# A Minibinder Against a PDZ Domain-Containing Protein from Dyella

A tryptophan on a strand of the target, a PDZ domain-containing protein from Dyella, offers a binder both a backbone to pair with and a broad ring to pack against. Here a 72-residue minibinder is varied against this site. All structures and binding effects are computed predictions, however plausible, and none is a measurement.

Target sequence: MRRTLKHLLLAAGLLLPASHALASDWSSWESSDALHWGRGGQSLDLTTDKAGGVRVVQEMPVNLWGLAEGDLILQADGKPVAAVADFLVTLRDHGISPMPLKVRRRGTEQAVLLAPQACAELLEPLPPPIRSD

Starting binder: DNSPWVLRFGIKSKEVYEKLEEFAKRLKKKHPEIEIIGPDPNILTVMIKDEKLAKRIFAKMEKEMLRLIAAQ

A model of the two together, with the target as the first chain:
């Protein structure tokens, strides 16, 4: 099927304002209990806390996506989060839409809402979930 | 924990991808335990079991990626 010609016409007519919204290059690493994400001078480091939950170990800039260094993520999308793997599974299931987090910050629980863009940024480095089809 | 560290670099430019992959291959000559997974059209993946080495290699590769992007 000849799809490329139709895409070119739409791209030329519609996307001049959107061309400066092109995704930047990114870098990440993960292990069984840690995640690093980085793009365009922003970054986030998460680890599994030994007492349960996901710790924000480092971020750039300060207050990235409403998170603070030292935050302990206890729930995502209303589901308990014990480890980085739980957070990532929940994020994949939730997708690109606003995702509420419950965090413990300086001894008190607070709500943080991850905007859809933040969810999209964190999902991009992850392989898609495997489906049995 | 003996799980490998998985390093991933999402790269839009084919030229930057190829040059960063070359850089990773040079690092692998010095550290043969590095595994380079590819090709993928946009994502360069490197796997390393040793945490200390993985962090060092990530810093080197991230710095090189940024240098290559800036040189375009």
């Amino acid at each position: 099927m000849r799809r490329t010609l139709k895409h070119l016409l739409l791209a030329a007519g519609l996307l001049l304002p959107a061309s400066h919204a092109l995704a930047s290059d990114w870098s990440s690493w993960e292990s069984s209990d840690a995640l690093h994400w980085g793009r365009g001078g922003q970054s986030l480091d998460l680890t599994t806390d030994k007492a349960g939950g996901v710790r924000v170990v480092q971020e750039m800039p300060v207050n990235l996506w409403g998170l603070a260094e030292g935050d302990l993520i206890l729930q995502a999308d209303g589901k308990p989060v014990a480890a980085v793997a739980d957070f990532l599974v929940t994020l994949r299931d939730h997708g690109i839409s606003p995702m509420p987090l419950k965090v413990r910050r300086r001894g008190t629980e607070q709500a943080v809402l991850l905007a859809p863009q933040a969810c999209a940024e964190l999902l991009e480095p992850l392989p898609p979930p495997i489906r049995s089809d | 924990d003996n799980s490998p560290w998985v390093l991933r670099f999402g790269i839009k430019s084919k030229e930057v991808y190829e040059k960063l992959e070359e850089f990773a291959k040079r690092l692998k000559k010095k550290h043969p335990e590095i595994e380079i997974i590819g090709p993928d059209p946009n994502i360069l993946t490197v796997m390393i079991k040793d945490e200390k080495l993985a962090k060092r290699i990530f810093a080197k590769m991230e710095k090189e990626m940024l240098r290559l992007i800036a040189a375009q």

That tryptophan is target Trp26. The binder's first strand forms backbone hydrogen bonds with it and with target Ser28 and Glu30, while its second helix covers target Ser27, Trp29 and His36. Mutations are always in the binder, and each variant is built from and compared with the best design so far, called the template.

## The paired strand and its surroundings

D40H scores about the same as the template and is not retained. Neither aspartate nor histidine makes lasting contact with the target from this loop position.

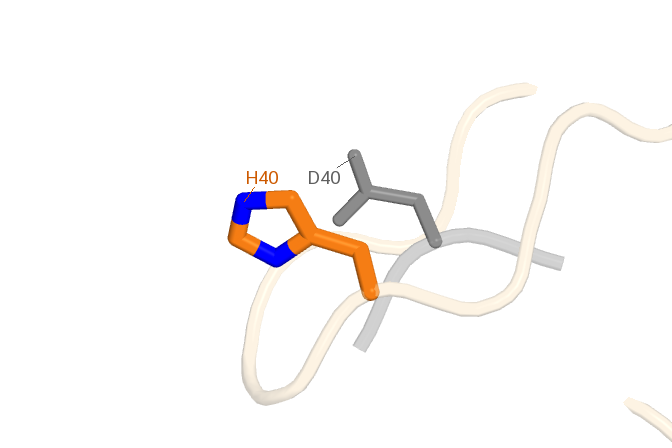
D40H, with the old side chain gray and the new one orange; target residues, blue in close-ups, are too distant to appear here. Throughout, dashed lines are the polar contacts of just the one model drawn; a bond that most other predictions lack is treated as absent in the text.

V6T with E62F scores far below the template. Binder Val6 ordinarily pairs with the backbone of target Glu30, and binder Glu62 hydrogen-bonds to target Ser27. Phenylalanine cannot make that bond, a possible cause, but the variant has no reliable placement to inspect.

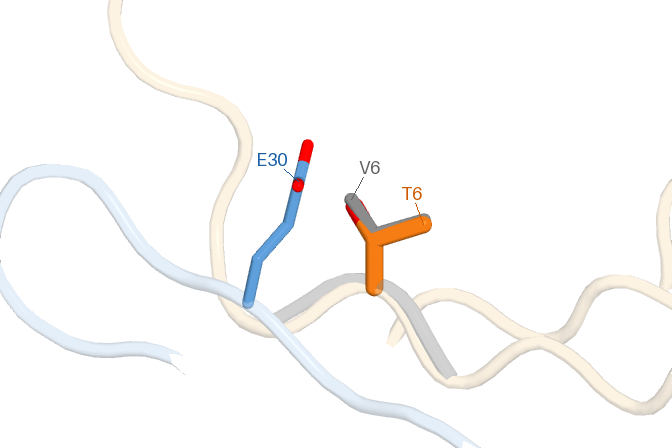
V6T beside target Glu30, overlaid on the template's pose.

G10Y is predicted to weaken binding greatly. The backbone bond to target Trp26 survives, and the tyrosine adds packing against target Ser24 and Trp26. Since the extra contact brings no benefit, this end of the strand may need glycine's small size or conformational freedom.

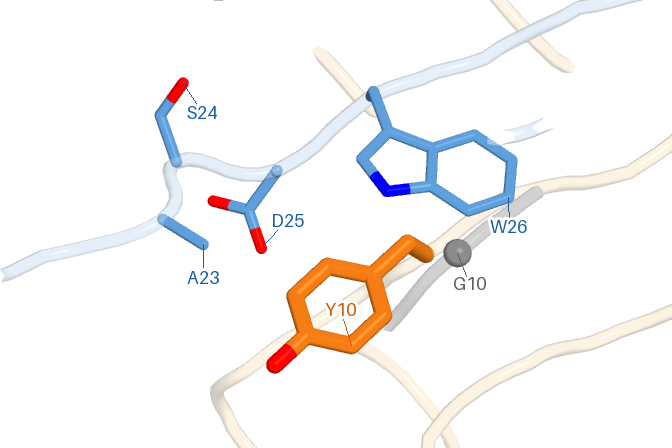
G10Y with target Ala23, Ser24, Asp25 and Trp26.

Together, V6N and F9Y score below the template. The asparagine keeps the backbone pairing with target Glu30 and adds a hydrogen bond to it, while the tyrosine rests on target Ser27 as phenylalanine does. These contacts leave the decline unexplained, although asparagine generally suits strands less well than valine.

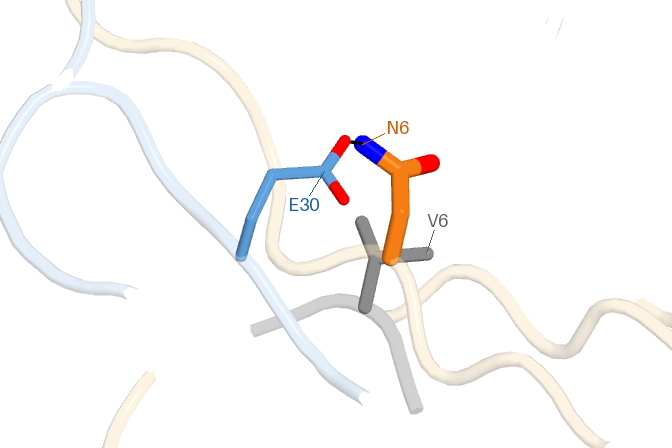
V6N beside target Glu30.

Combining V6H, L7D and R8Y is predicted to weaken binding sharply, and no dependable complex emerges. In the template, binder Leu7 lies against target Trp29, and binder Arg8 against target Trp26 and Pro127. Aspartate is a poor replacement for a hydrocarbon beside a tryptophan ring, but any of the three mutations could be responsible.

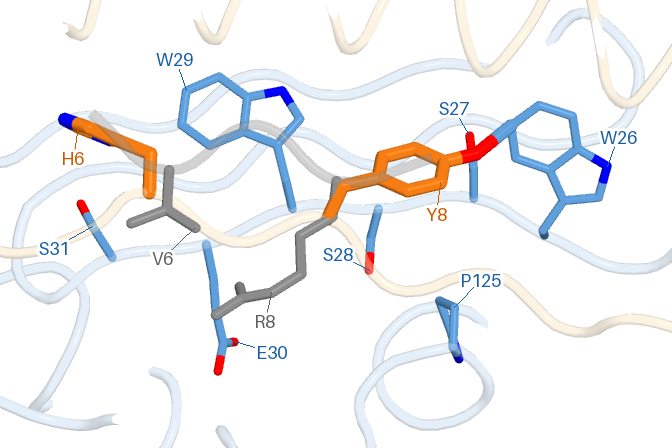
R8Y and V6H with target Trp26 through Ser31 and Pro125.

W5F scores above the template and takes its place. Phenylalanine retains the tryptophan's packing against target Trp29 and Ser31, while binder Lys12 now reaches target Ala23 and binder Lys55 reaches target Trp29. The smaller ring at the start of the strand may let the binder settle more comfortably.

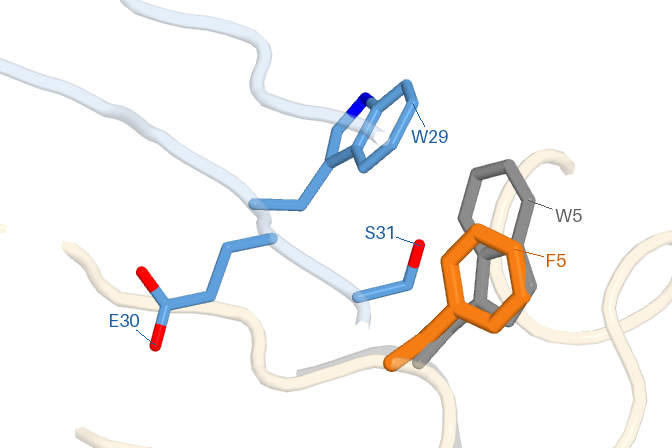
W5F with target Trp29, Glu30 and Ser31.

F5V with R8L scores far below this new template. Valine still meets target Trp29 but loses Ser31. Leucine preserves the arginine's backbone pairing and its packing against target Trp26 and Pro127, yet gives up a salt bridge to target Glu30 and a hydrogen bond to the backbone of target Pro125. Both the shorter reach and the lost polar contacts may count.

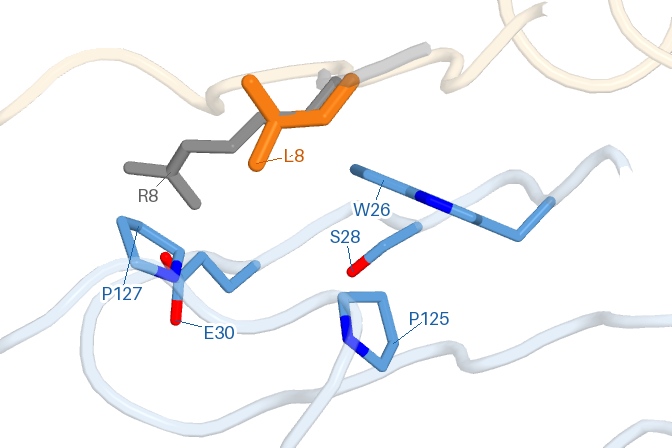
R8L with target Trp26, Ser28, Glu30, Pro125 and Pro127.

The variant carrying P4D, R8Y and G10H is predicted to weaken binding severely. Binder loop position 4 only grazes the target with either residue. Tyrosine hydrogen-bonds to target Glu30, but the arginine's salt bridge and its bond to target Pro125 disappear. Histidine gains packing and a hydrogen bond with target Trp26, though it puts bulk where G10Y alone is costly.

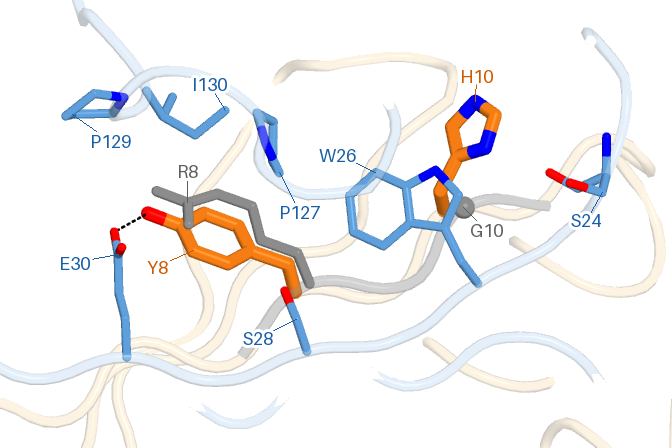
R8Y and G10H with target residues including Ser24, Trp26, Glu30 and Pro127.

Pairing R8S with F58L scores far below the template and leaves the binder's placement uncertain. Serine lacks the arginine's reach toward target Trp26 and Pro127, and leucine removes a helix ring that spans target Ser27, Ser28, Trp29 and His36. The variant probably loses support in both places.

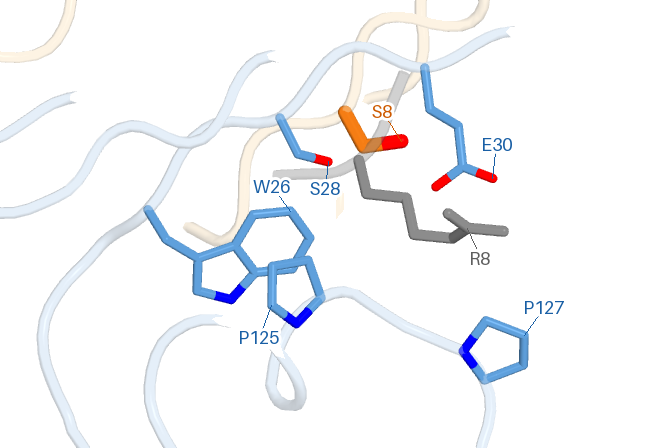
R8S with target Trp26, Ser28, Glu30, Pro125 and Pro127.

## The amino terminus and the surface around target Trp29

D1S leaves predicted binding essentially unchanged, so the template stands. The terminal aspartate has no stable partner, and serine merely brushes target Ser32. Binder Lys12 loses its contact with target Ala23 at no evident cost.

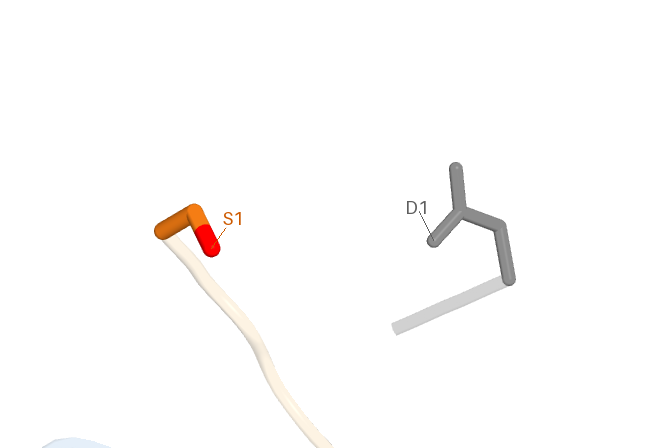
D1S, with the old binder overlaid on the new pose and no target residue near enough to draw.

V6I, L7A and D40H together are predicted to strengthen binding, and all three enter the template. Isoleucine keeps the backbone bond to target Glu30, alanine still touches target Trp29, and histidine has no regular target contact. On the helix, binder Glu62 gains packing with target Trp29 and a hydrogen bond to target His36, while binder Lys55 leaves Trp29 and binder Phe58 leaves target Ser27 and Ser28. Binder Lys12 also gains packing with target Asp25. Because D40H alone is neutral, the strand mutations are the likelier cause, perhaps by making room for the helix to adjust.

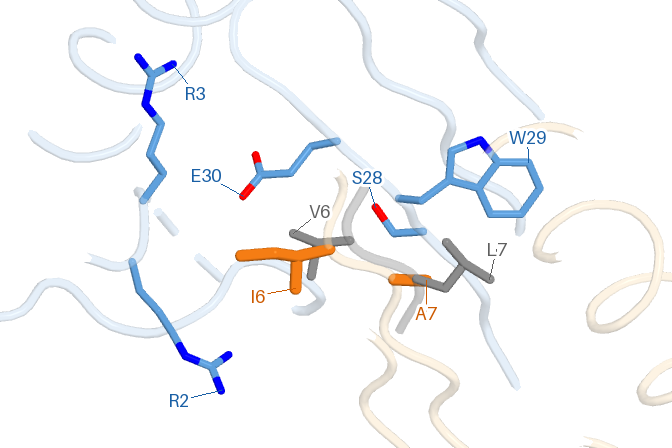
V6I and L7A with target Arg2, Arg3, Ser28, Trp29 and Glu30.

On its own, E62H scores far below the template. Histidine keeps the hydrogen bond to target Ser27 but loses the glutamate's bond to target His36 and its packing across Ser27, Trp29 and His36. The binder shifts, and its Ile6 no longer pairs with target Glu30. A carboxylate bridging two polar side chains therefore seems to help position the whole interface.

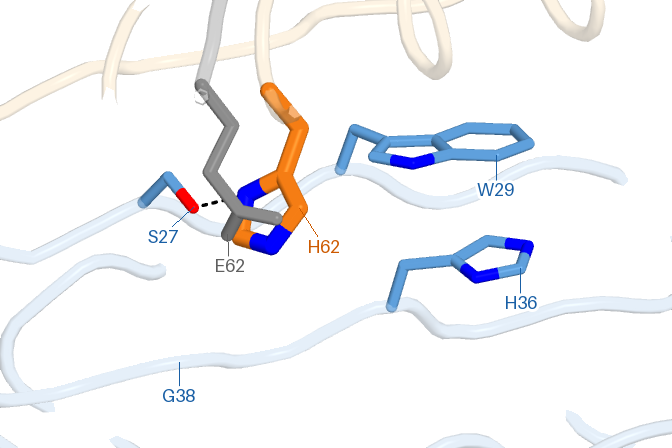
E62H with target Ser27, Trp29, His36 and Gly38.

F9Y with G10A is predicted to weaken binding. Tyrosine stays against target Ser27, and alanine keeps the backbone bond to target Trp26 while adding packing with target Leu22 and Trp26. No lost contact accounts for the result, though it fits a preference for glycine at binder position 10.

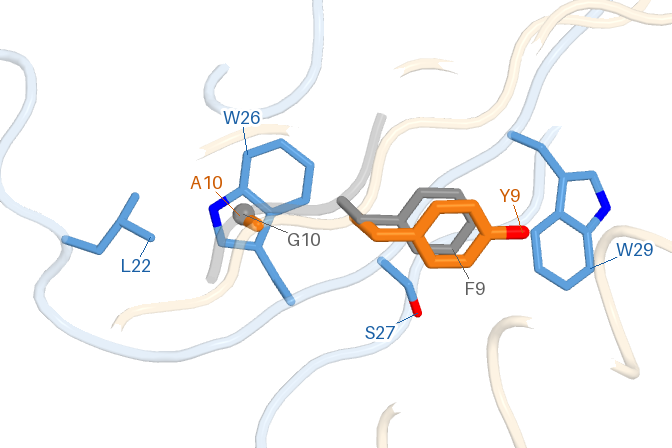
G10A and F9Y with target Leu22, Trp26, Ser27 and Trp29.

The combination of S3D, A7S and I11M scores far below the template. Aspartate loses the hydrogen bonds from binder Ser3 to target Ser32, and the new serine only skims target Trp29, where alanine packs. Methionine, like isoleucine, hardly meets target Asp25. Binder Glu62 also stops packing against target Trp29 and His36, suggesting a general loosening of this region.

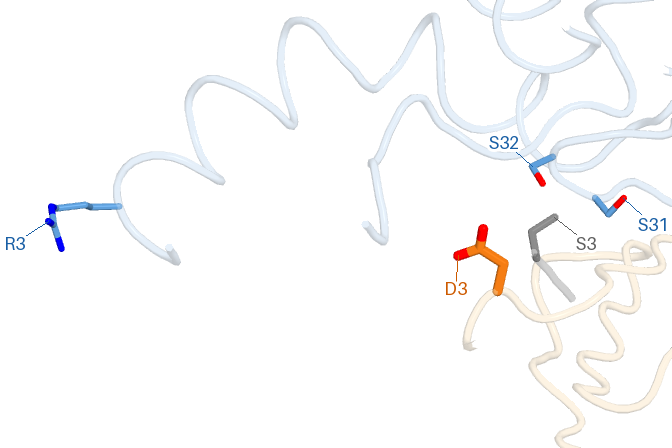
S3D with target Arg3, Ser31 and Ser32.

F5W, P39D and F58H are jointly predicted to weaken binding greatly. Tryptophan adds target Trp29 to the phenylalanine's contacts with target Ser31 and Ala34, while binder loop position 39 remains disengaged. Histidine hydrogen-bonds to target Trp29 and reaches His36, but binder Ala7 and Glu62 both lose their packing on Trp29. The new rings may disturb a better arrangement, consistent with the earlier preference for binder Phe5.

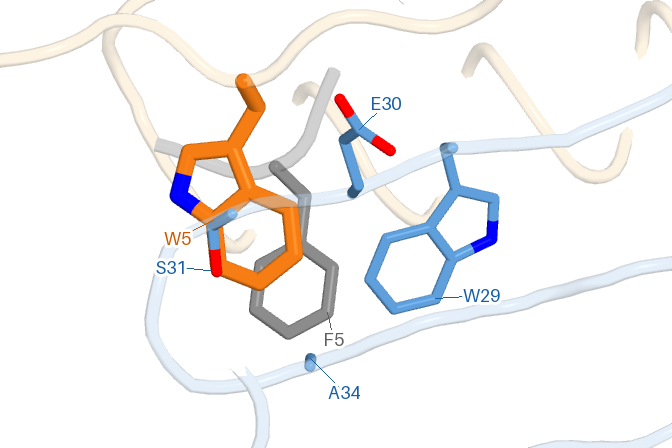
F5W with target Trp29, Glu30, Ser31 and Ala34.

## The strands and helix flanking target Trp26

I43M scores level with the template and is not adopted. From the third strand, either side chain packs against target Trp26, suggesting some latitude in the shape of this hydrophobic contact.

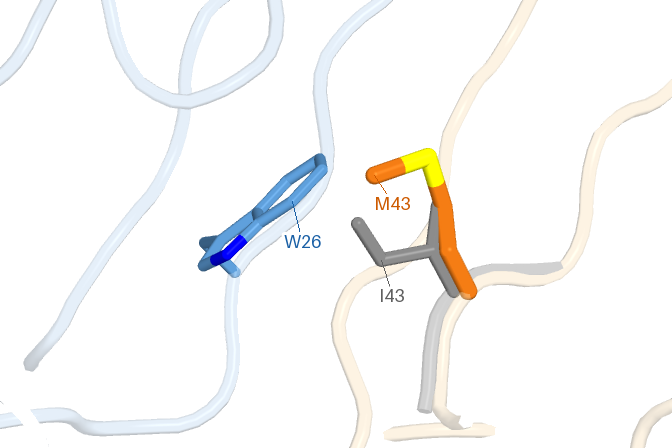
I43M beside target Trp26.

With F5P, R8E and T45Y, the design scores far below the template and cannot be placed with confidence. Proline removes the ring lying against target Ser31 and Ala34 and tends to disrupt strands. Glutamate cannot donate the arginine's hydrogen bonds to the backbone of target Pro125 and Leu126. Binder Thr45 has no stable target contact to lose, although its replacement could also contribute.

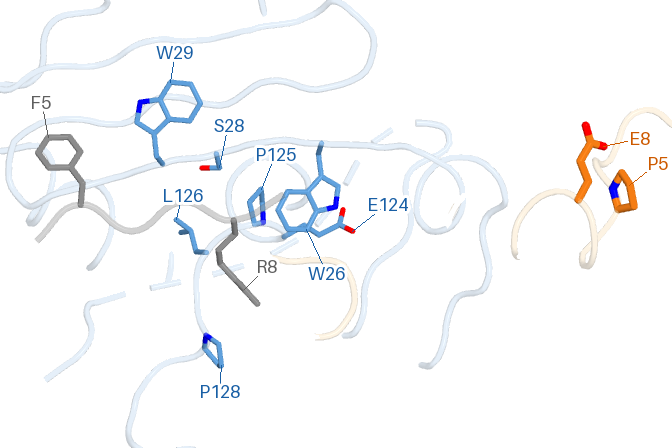
R8E and F5P overlaid on the template's pose, with target residues including Trp26, Trp29, Pro125 and Leu126.

N2P with F58K is predicted to weaken binding markedly. Binder position 2 has no persistent contact before or after. Lysine keeps the phenylalanine's contact with target Trp29 and adds His36, but binder Ala7 loses its packing on target Trp29, as does binder Lys12 on target Ala23 and Asp25. A flexible, charged chain may seat the helix less well than a nonpolar ring.

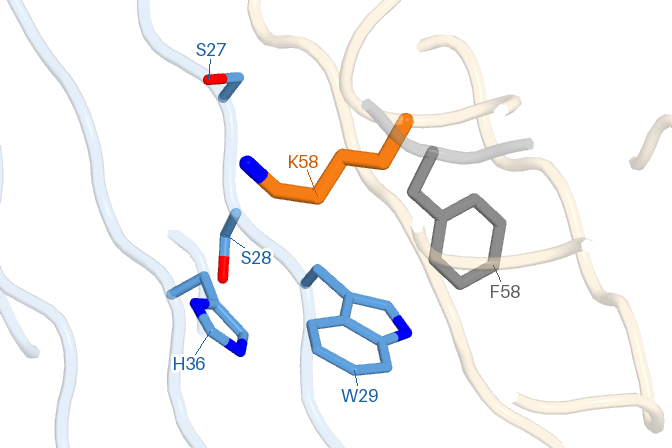
F58K with target Ser27, Ser28, Trp29 and His36.

D1S with M65Q scores above the template, and both mutations are kept. Serine removes a negative charge near target Asp33. On the helix, methionine only grazes target Trp26 and Ser27, whereas glutamine hydrogen-bonds to the Trp26 backbone. The earlier neutrality of D1S points toward the glutamine, although relief of charge repulsion may matter in this template.

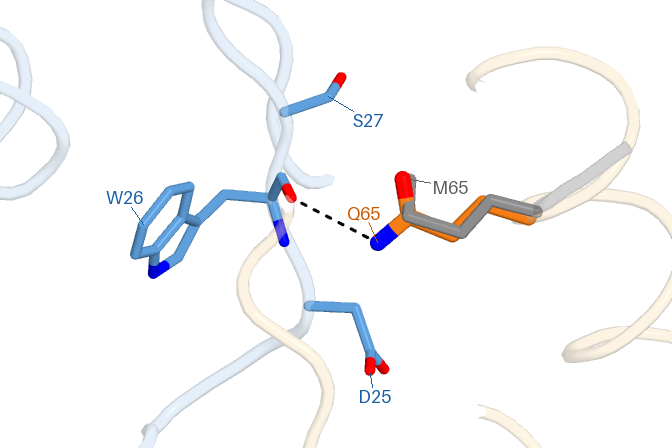
M65Q with target Asp25, Trp26 and Ser27.

## The interface as a whole

The best design carries D1S, W5F, V6I, L7A, D40H and M65Q. It scores far above the starting binder, and its interface is predicted with confidence.

Final binder: SNSPFIARFGIKSKEVYEKLEEFAKRLKKKHPEIEIIGPHPNILTVMIKDEKLAKRIFAKMEKEQLRLIAAQ

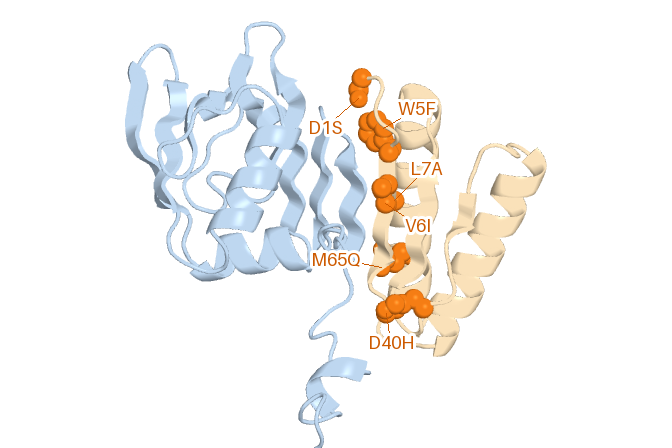
The final complex, with the target pale blue, the binder pale orange and side chains that differ from the start as orange spheres.

The predictions favor a binder strand paired with the backbone of target Trp26, Ser28 and Glu30. Along that binder strand, they prefer phenylalanine over tryptophan at position 5, and isoleucine at 6 together with a small, nonpolar alanine at 7 against target Trp29. Binder Arg8 reaches across to target Trp26 and Pro127, binder Phe9 covers target Ser27, and position 10 fares best as glycine.

On the helix, the favored binder residues are Phe58 against target Trp29, Glu62 bridging target Ser27 and His36, and Gln65 bonding to the backbone of target Trp26. Binder position 43 accepts either isoleucine or methionine, while binder Ser3 hydrogen-bonds to target Ser32 and binder Lys12 and Ile69 meet target Asp25.

The clearest changes to avoid are bulk at binder position 10 and loss of the carboxylate at 62. Every variant replacing binder Arg8 or Phe58, or making position 7 polar, also scores far below its template, though always alongside other mutations. Added contacts alone are a poor guide to predicted binding at this site.